The surface that this nanobody covered on its target, a STAS domain-containing protein from a Nitrospinota bacterium, was built mainly from two parts: a helix bearing both acidic and hydrophobic side chains, and a neighboring loop that ran into the start of another helix.

Target sequence: MRIEIKKTGNVTVVELFGNIKTSDDYGLFKDTVDEMLKTGAINIILNCKEVHFINSSGLGRLILASKRVKENGGALKVTNLSDELMELFTFTMLDTKIQIYETEEEALKSFE

Starting nanobody: QVQLQESGGGLVEAGGSLRLSCLGSGLAFRLNLMGWFRQAPGKEREFVASIFRKSGNTNYADSVKGRFTISRDNAKNTVYLQMSSLKPEDTAVYYCAGKRGKDPIVWGQGTQVTVSS

The predicted pose of the binder on its target:
């Protein structure tokens, strides 16, 4: 998995590329979230446009990250899920625990 | 118009194997994501395994990885759960489930799996 970060105002956009399915993927994701929280970046958008697959352990790591961000006074929001990932999120009821937007623009507006 | 019916449950000794089947009827061929959940007495229903019709991608709960295999036969509109190395803690009612887009989850009636020591 590869991660790119950009800032738009007080919002940090995290672009995820590839899959979230190995211990290395989970470690990279955790370290990225930890660094953002350490520096006060608490309004977070995960843009999943280039994410192809997430396993059950990866979904658990998304929930944990969302909870940690909320505990720090912010929100972690997800955008640009593929049709299959959207089906998986709703099948596992992850959409009841994490706010999902169709586009990055919609998620940016939600922080205004 | 969409129905899921499980079969293949029963009583099995620890270390044994069972194969569950889930037959889809009506418009069940439209369900892209199908899978299995289970519910032990007094516990919440938990995810077990899933498979996508189009991509063929599978997903497993950590508790069943390496022991359970999900597969599907699109021509028969059937999903299978091959369970091996069964443990008493696998005892539960197993539910087939299906998902199409944002539609509500379609649930089967459930089939009992009992693993004796």

All structures and effects described here came from a computational assessment of the interface, and none was confirmed by experiment. Residues are numbered sequentially along each chain, without an antibody numbering scheme.

In the starting model, target F91 lay among binder L33, F37, F47, S50, A97, K99 and I105. Target E87 formed hydrogen bonds with CDR1 and CDR3, while CDR2 and the adjoining framework met target E84 and the stretch from F53 to S57. Each candidate was made from, and compared with, the working design, the best sequence up to that point.

## Candidate 1: K102R

K102R in CDR3 left predicted binding essentially unchanged and was not kept. Arginine formed a salt bridge with target E102 just as lysine had, suggesting that either long, positive side chain could serve.

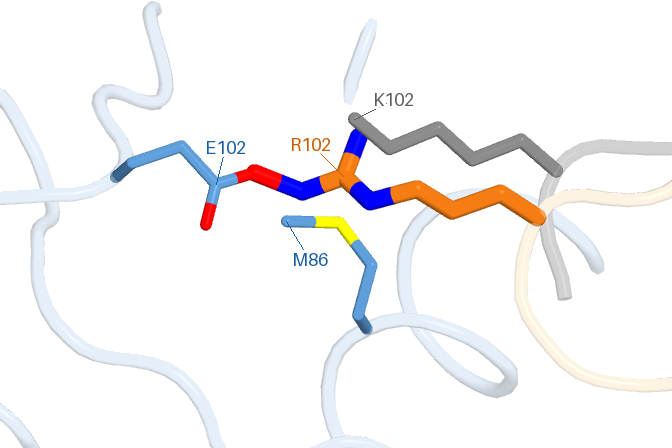
Binder K102R is shown with the old side chain in gray, the new one in orange, and target M86 and E102 in blue. Each close-up shows one of several predicted models, with close polar atoms joined by dashes; only those that persist from model to model count as bonds in the text.

## Candidate 2: N57S

The calculation was indifferent to N57S in CDR2, so asparagine stayed. It had rested against target F53, which the shorter serine only grazed. That contact apparently contributed little in this setting.

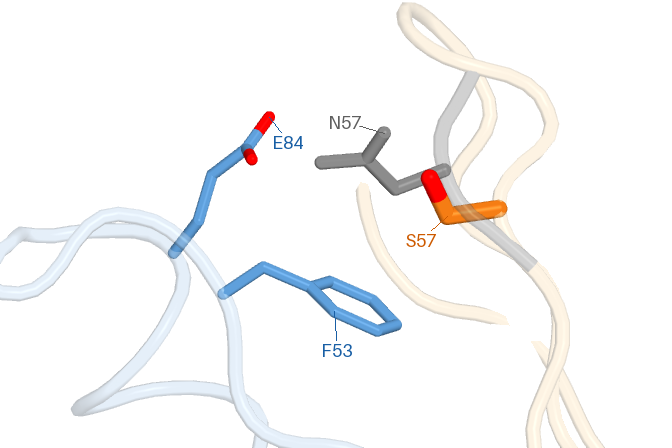
Binder N57S appears beside target F53 and E84.

## Candidate 3: G35D

G35D in CDR1 was strongly disfavored and was discarded. Glycine had made marginal contact with target F91, and the variant had no reliable modelled pose. A carboxylate here would probably crowd the target's ring and lose its surrounding water without gaining a charged partner.

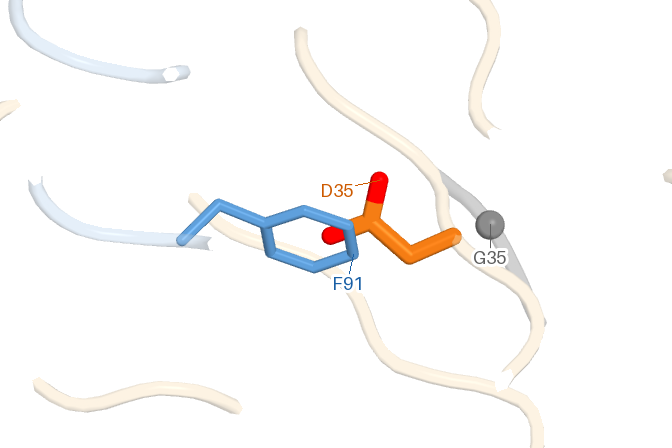
The G35D variant is laid onto the earlier design's pose, next to target F91.

## Candidate 4: G35F+F52N

With G35F+F52N, predicted binding was greatly reduced, and the pair was dropped. Binder F52 in CDR2 had lain against target E84, but the new contacts could not be established. Although either replacement could have been responsible, the results with both aspartate and phenylalanine were consistent with a lack of room at binder position 35.

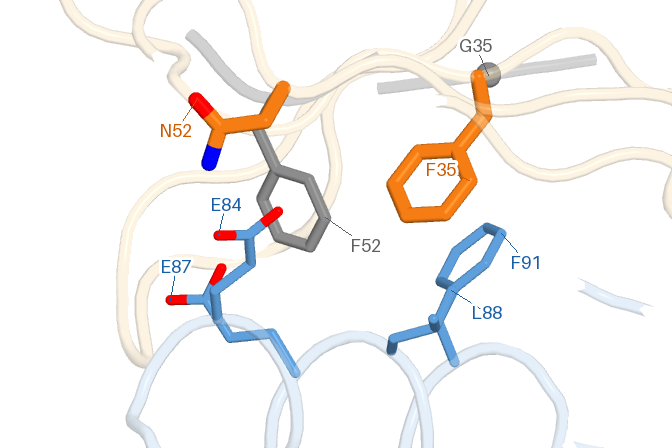
Binder G35F+F52N is drawn with target E84, E87, L88 and F91.

## Candidate 5: G101P

G101P in CDR3 reduced predicted binding and was set aside. The glycine backbone had formed a hydrogen bond with target E87. Proline has no amide hydrogen to donate and restricts the shape of a loop, a plausible explanation that the variant's uncertain pose could not confirm.

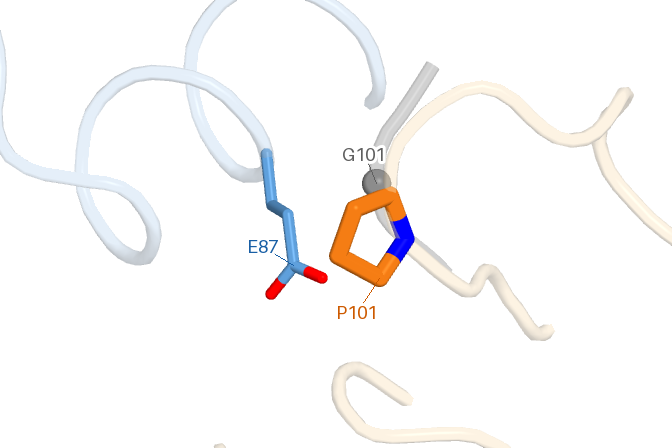
Binder G101P is shown near target E87.

## Candidate 6: N57S+I105F

The calculation heavily disfavored N57S+I105F, leaving the working design as it was. Binder I105 in CDR3 had pressed against target F91, and no dependable arrangement emerged for the variant. Since N57S alone had been neutral, suspicion fell on the larger, rigid phenylalanine, though it was never tested separately.

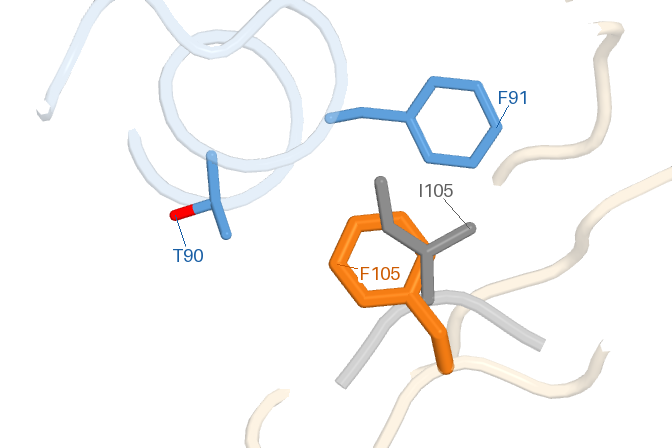
Binder I105F appears with target T90 and F91.

## Candidate 7: N32I+L33F

Predicted binding fell sharply with N32I+L33F in CDR1, and neither replacement was retained. Binder N32 had hydrogen-bonded to target E87, while binder L33 had touched target E87, L88 and F91. The variant could not be placed with confidence. An isoleucine side chain cannot make that hydrogen bond, and phenylalanine may have been too bulky, but the two effects were not separated.

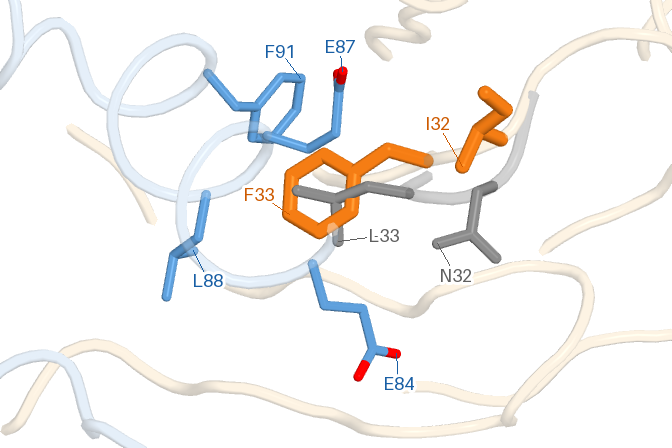
Binder N32I+L33F is shown with target E84, E87, L88 and F91.

## Candidate 8: N32Y+R100I+I105T

N32Y+R100I+I105T was also strongly disfavored and went no further. Binder N32 had bonded to target E87, binder R100 had brushed the same glutamate, and binder I105 had flanked target F91. With no trustworthy new pose, the cause remained open, although a lost hydrogen bond and a more polar neighbor for the target's ring were both possibilities.

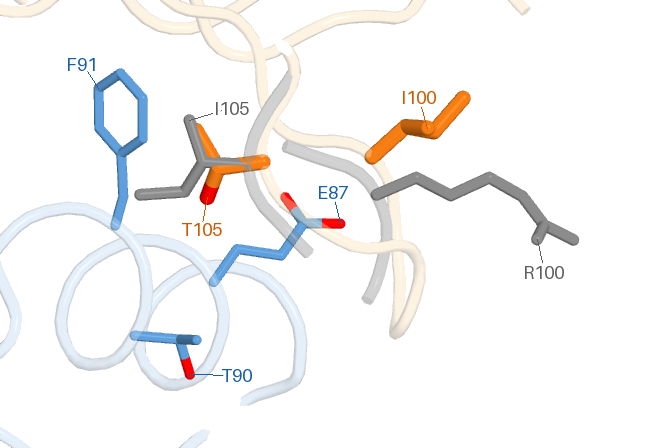
Binder R100I and I105T are drawn beside target E87, T90 and F91.

## Candidate 9: A97P

A97P, at the base of CDR3, made no appreciable difference to predicted binding and was not adopted. Proline contacted target F91 as alanine had, while binder K99 lost its contact with target T90. Either compact, nonpolar residue seemed to fit.

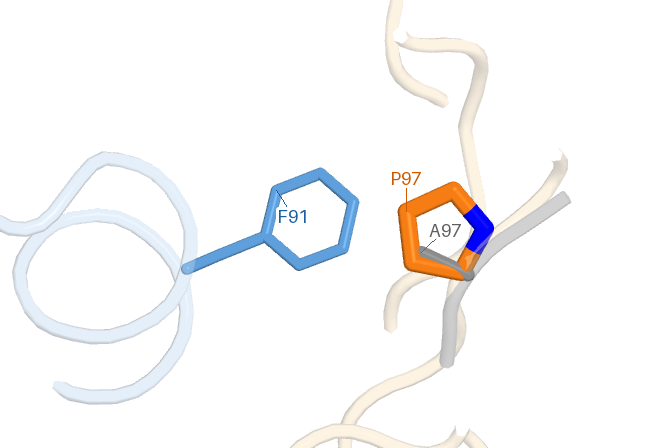
Binder A97P is shown next to target F91.

## Candidate 10: G98R+K99R+G101L

The CDR3 combination G98R+K99R+G101L greatly reduced predicted binding and was rejected. Binder G98 had skimmed target F91, binder K99 had stretched along target E87, T90 and F91, and binder G101 had supplied a backbone hydrogen bond. The new complex was poorly defined. Exchanging two glycines for large residues may have distorted the loop, but no single replacement could be blamed.

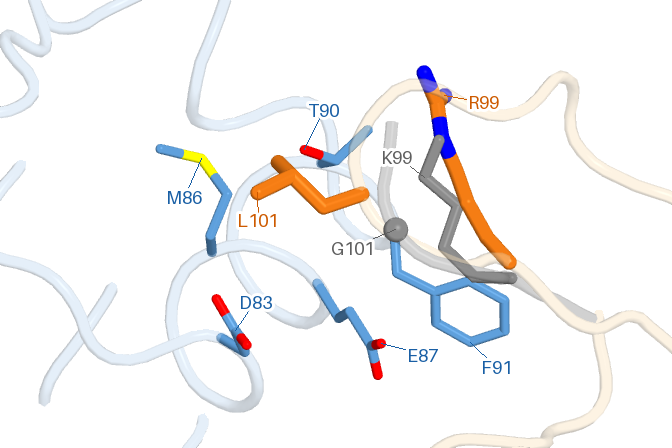
Binder K99R and G101L appear with target D83, M86, E87, T90 and F91.

## Candidate 11: F52N+N59Y

F52N+N59Y in CDR2 improved predicted binding and became the working design. Binder N59 had touched target N55 and hydrogen-bonded to the backbone of target S56. Tyrosine bonded instead to the backbone of target I54 and lay against target N55, S56, L59 and L88. Its broad ring and polar tip seemed suited to a spot where accessible backbone adjoined leucine side chains.

At binder position 52, asparagine replaced packing against target E84 with a hydrogen bond. Elsewhere, binder F37 gained contact with target M93, binder F47 lost contact with target F91, and hydrogen bonds from binder S55 to target E84 and from binder D62 to target S57 disappeared. The tyrosine's wider reach offered an attractive explanation, but the gain belonged to the pair.

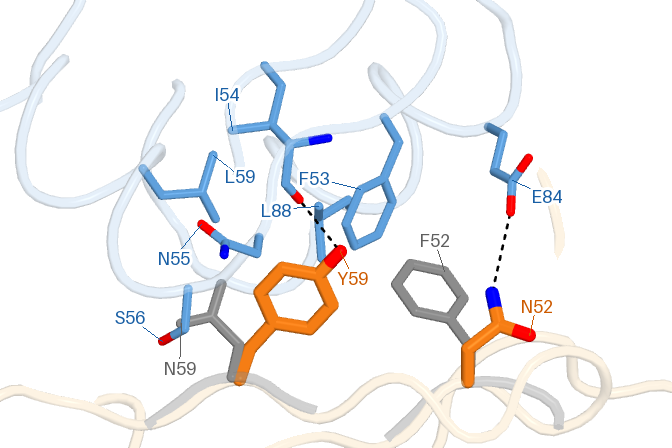
F52N+N59Y is shown with the old binder laid onto the new pose, among target F53, I54, N55, S56, L59, E84 and L88.

## Candidate 12: L33I+N57H+K102R

The calculation favored L33I+N57H+K102R, and all three replacements were carried forward. Binder I33 kept leucine's contacts with target E87, L88 and F91, and binder H57 still met target F53. Binder K102 had by then no stable partner, whereas arginine restored the salt bridge to target E102. In the binder framework, F47 regained target F91 and W107 reached target M93. Small adjustments of fit may have added up, but their shares were unknown, and K102R alone had been neutral in the starting design.

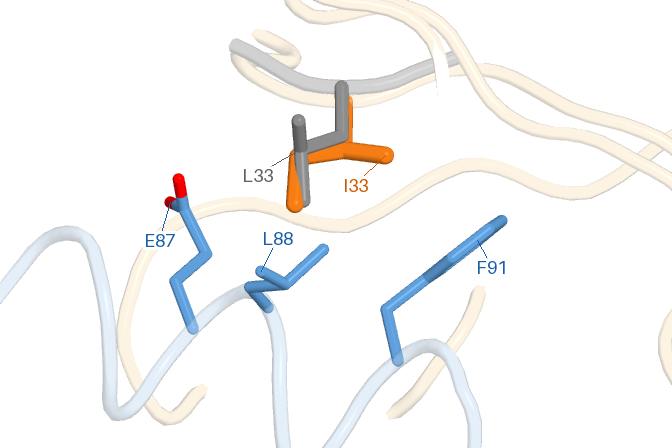
Binder L33I is drawn with target E87, L88 and F91.

## Candidate 13: K99F

K99F in CDR3 was disfavored by the calculation, so lysine remained. Phenylalanine touched the same target residues, E87, T90 and F91, but binder I33 lost target L88 and binder W107 lost target M93. The stiff ring may have shifted the surrounding interface, and removing a positive charge near target E87 may also have mattered.

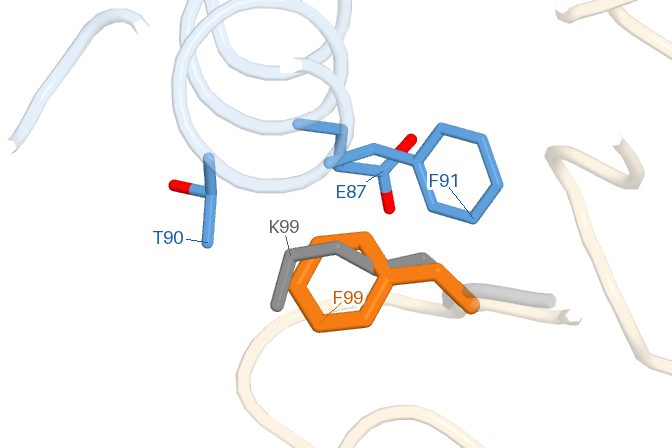
Binder K99F appears alongside target E87, T90 and F91.

## Candidate 14: S50G

Predicted binding improved with S50G in CDR2, which entered the working design. Serine had packed against target F91, whereas glycine scarcely reached it. Contacts from binder K99 to target T90 and from binder W107 to target M93 were also lost, so the contacts did not explain the gain. Removing a hydroxyl beside the target's ring may have eased crowding or the cost of burying a polar group.

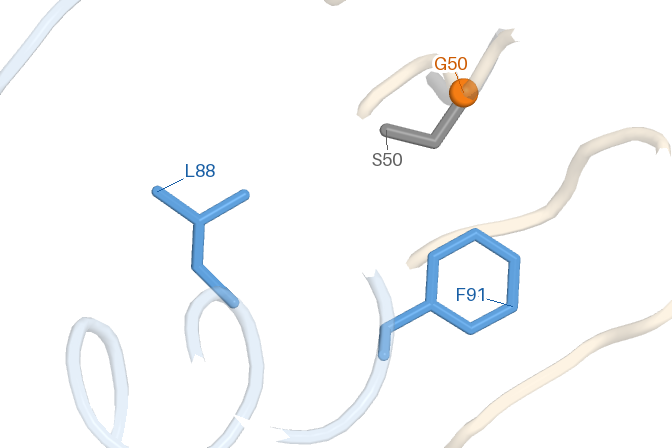
Binder S50G is shown near target L88 and F91.

## Candidate 15: G35N+Y59T

G35N+Y59T brought a large drop in predicted binding and was not kept. No credible pose was obtained. Threonine was probably too short to reproduce the tyrosine's bond to target I54 and its packing across to target L88. Asparagine also put a side chain at binder position 35, close to target F91, as two strongly disfavored candidates had done before. Either change might have sufficed.

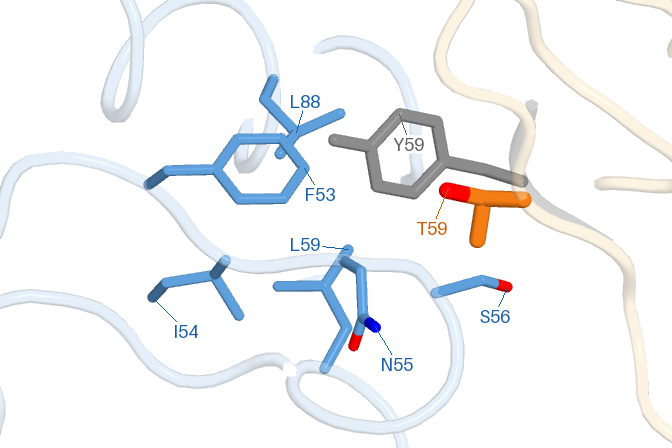
The variant carrying Y59T is laid onto the earlier design's pose, with target F53, I54, N55, S56, L59 and L88.

## Candidate 16: N52V

N52V in CDR2 was favored by the calculation and was retained. By this stage the asparagine made only glancing contact with target E84, and valine had no consistent target contact. Binder W107 recovered target M93, while binder K99 lost target E87. No direct contact accounted for the improvement, though the branched valine may have helped shape the loop.

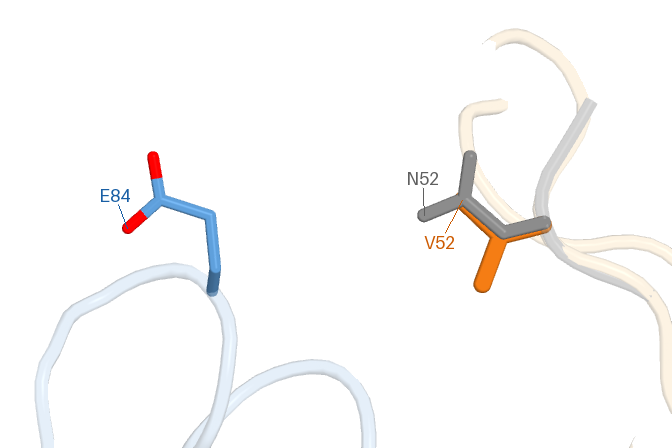
Binder N52V is drawn with target E84.

## The resulting design

Candidate 16 was the best design overall. It carried L33I+S50G+N57H+N59Y+K102R together with valine in place of the original F52, and its predicted binding was greatly improved over the start, with a confidently modelled interface.

Final nanobody: QVQLQESGGGLVEAGGSLRLSCLGSGLAFRLNIMGWFRQAPGKEREFVAGIVRKSGHTYYADSVKGRFTISRDNAKNTVYLQMSSLKPEDTAVYYCAGKRGRDPIVWGQGTQVTVSS

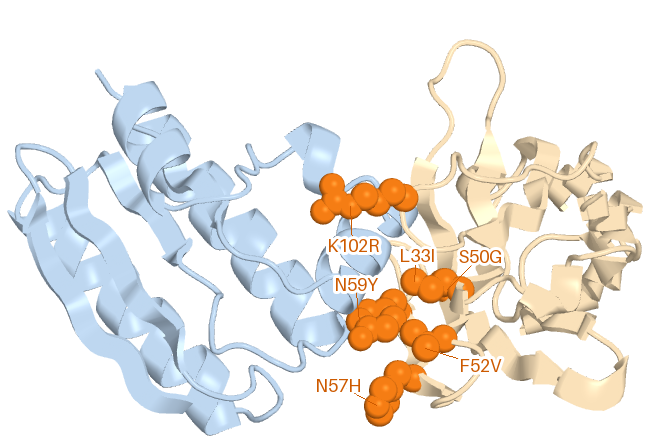
The whole final complex is shown with the target in pale blue, the binder in pale orange, and the side chains that differ from the start as orange spheres.

## What the predictions favored

The predictions favored a largely nonpolar, uncrowded enclosure for target F91, formed by binder I33, F37, F47, A97, K99 and I105, with glycine at positions 35 and 50. Binder position 97 tolerated proline, and position 99 preferred flexible lysine to phenylalanine. The binder's framework aromatics extended this patch, F47 reaching target T92, and F37 and W107 reaching target M93.

Around that center, the favored design held target E87 through binder N32 and the backbone of G101, and paired target E102 with binder R102. Tyrosine at binder position 59 spanned the target's I54 backbone and nearby leucines, while binder Y60 and K65 hydrogen-bonded to target S56 and S57, respectively. Binder position 57 accepted several side chains beside target F53, and position 52 did better with valine than asparagine despite having no steady target contact.

The calculations argued against aspartate at binder position 35, and probably any side chain there, and against proline at 101. Less conclusively, because the replacements came in groups, they disfavored phenylalanine at binder positions 33 and 105 and the loss of binder N32 or Y59. Around target F91, they rewarded leaving room for the ring, and every candidate that added another aromatic beside it was disfavored.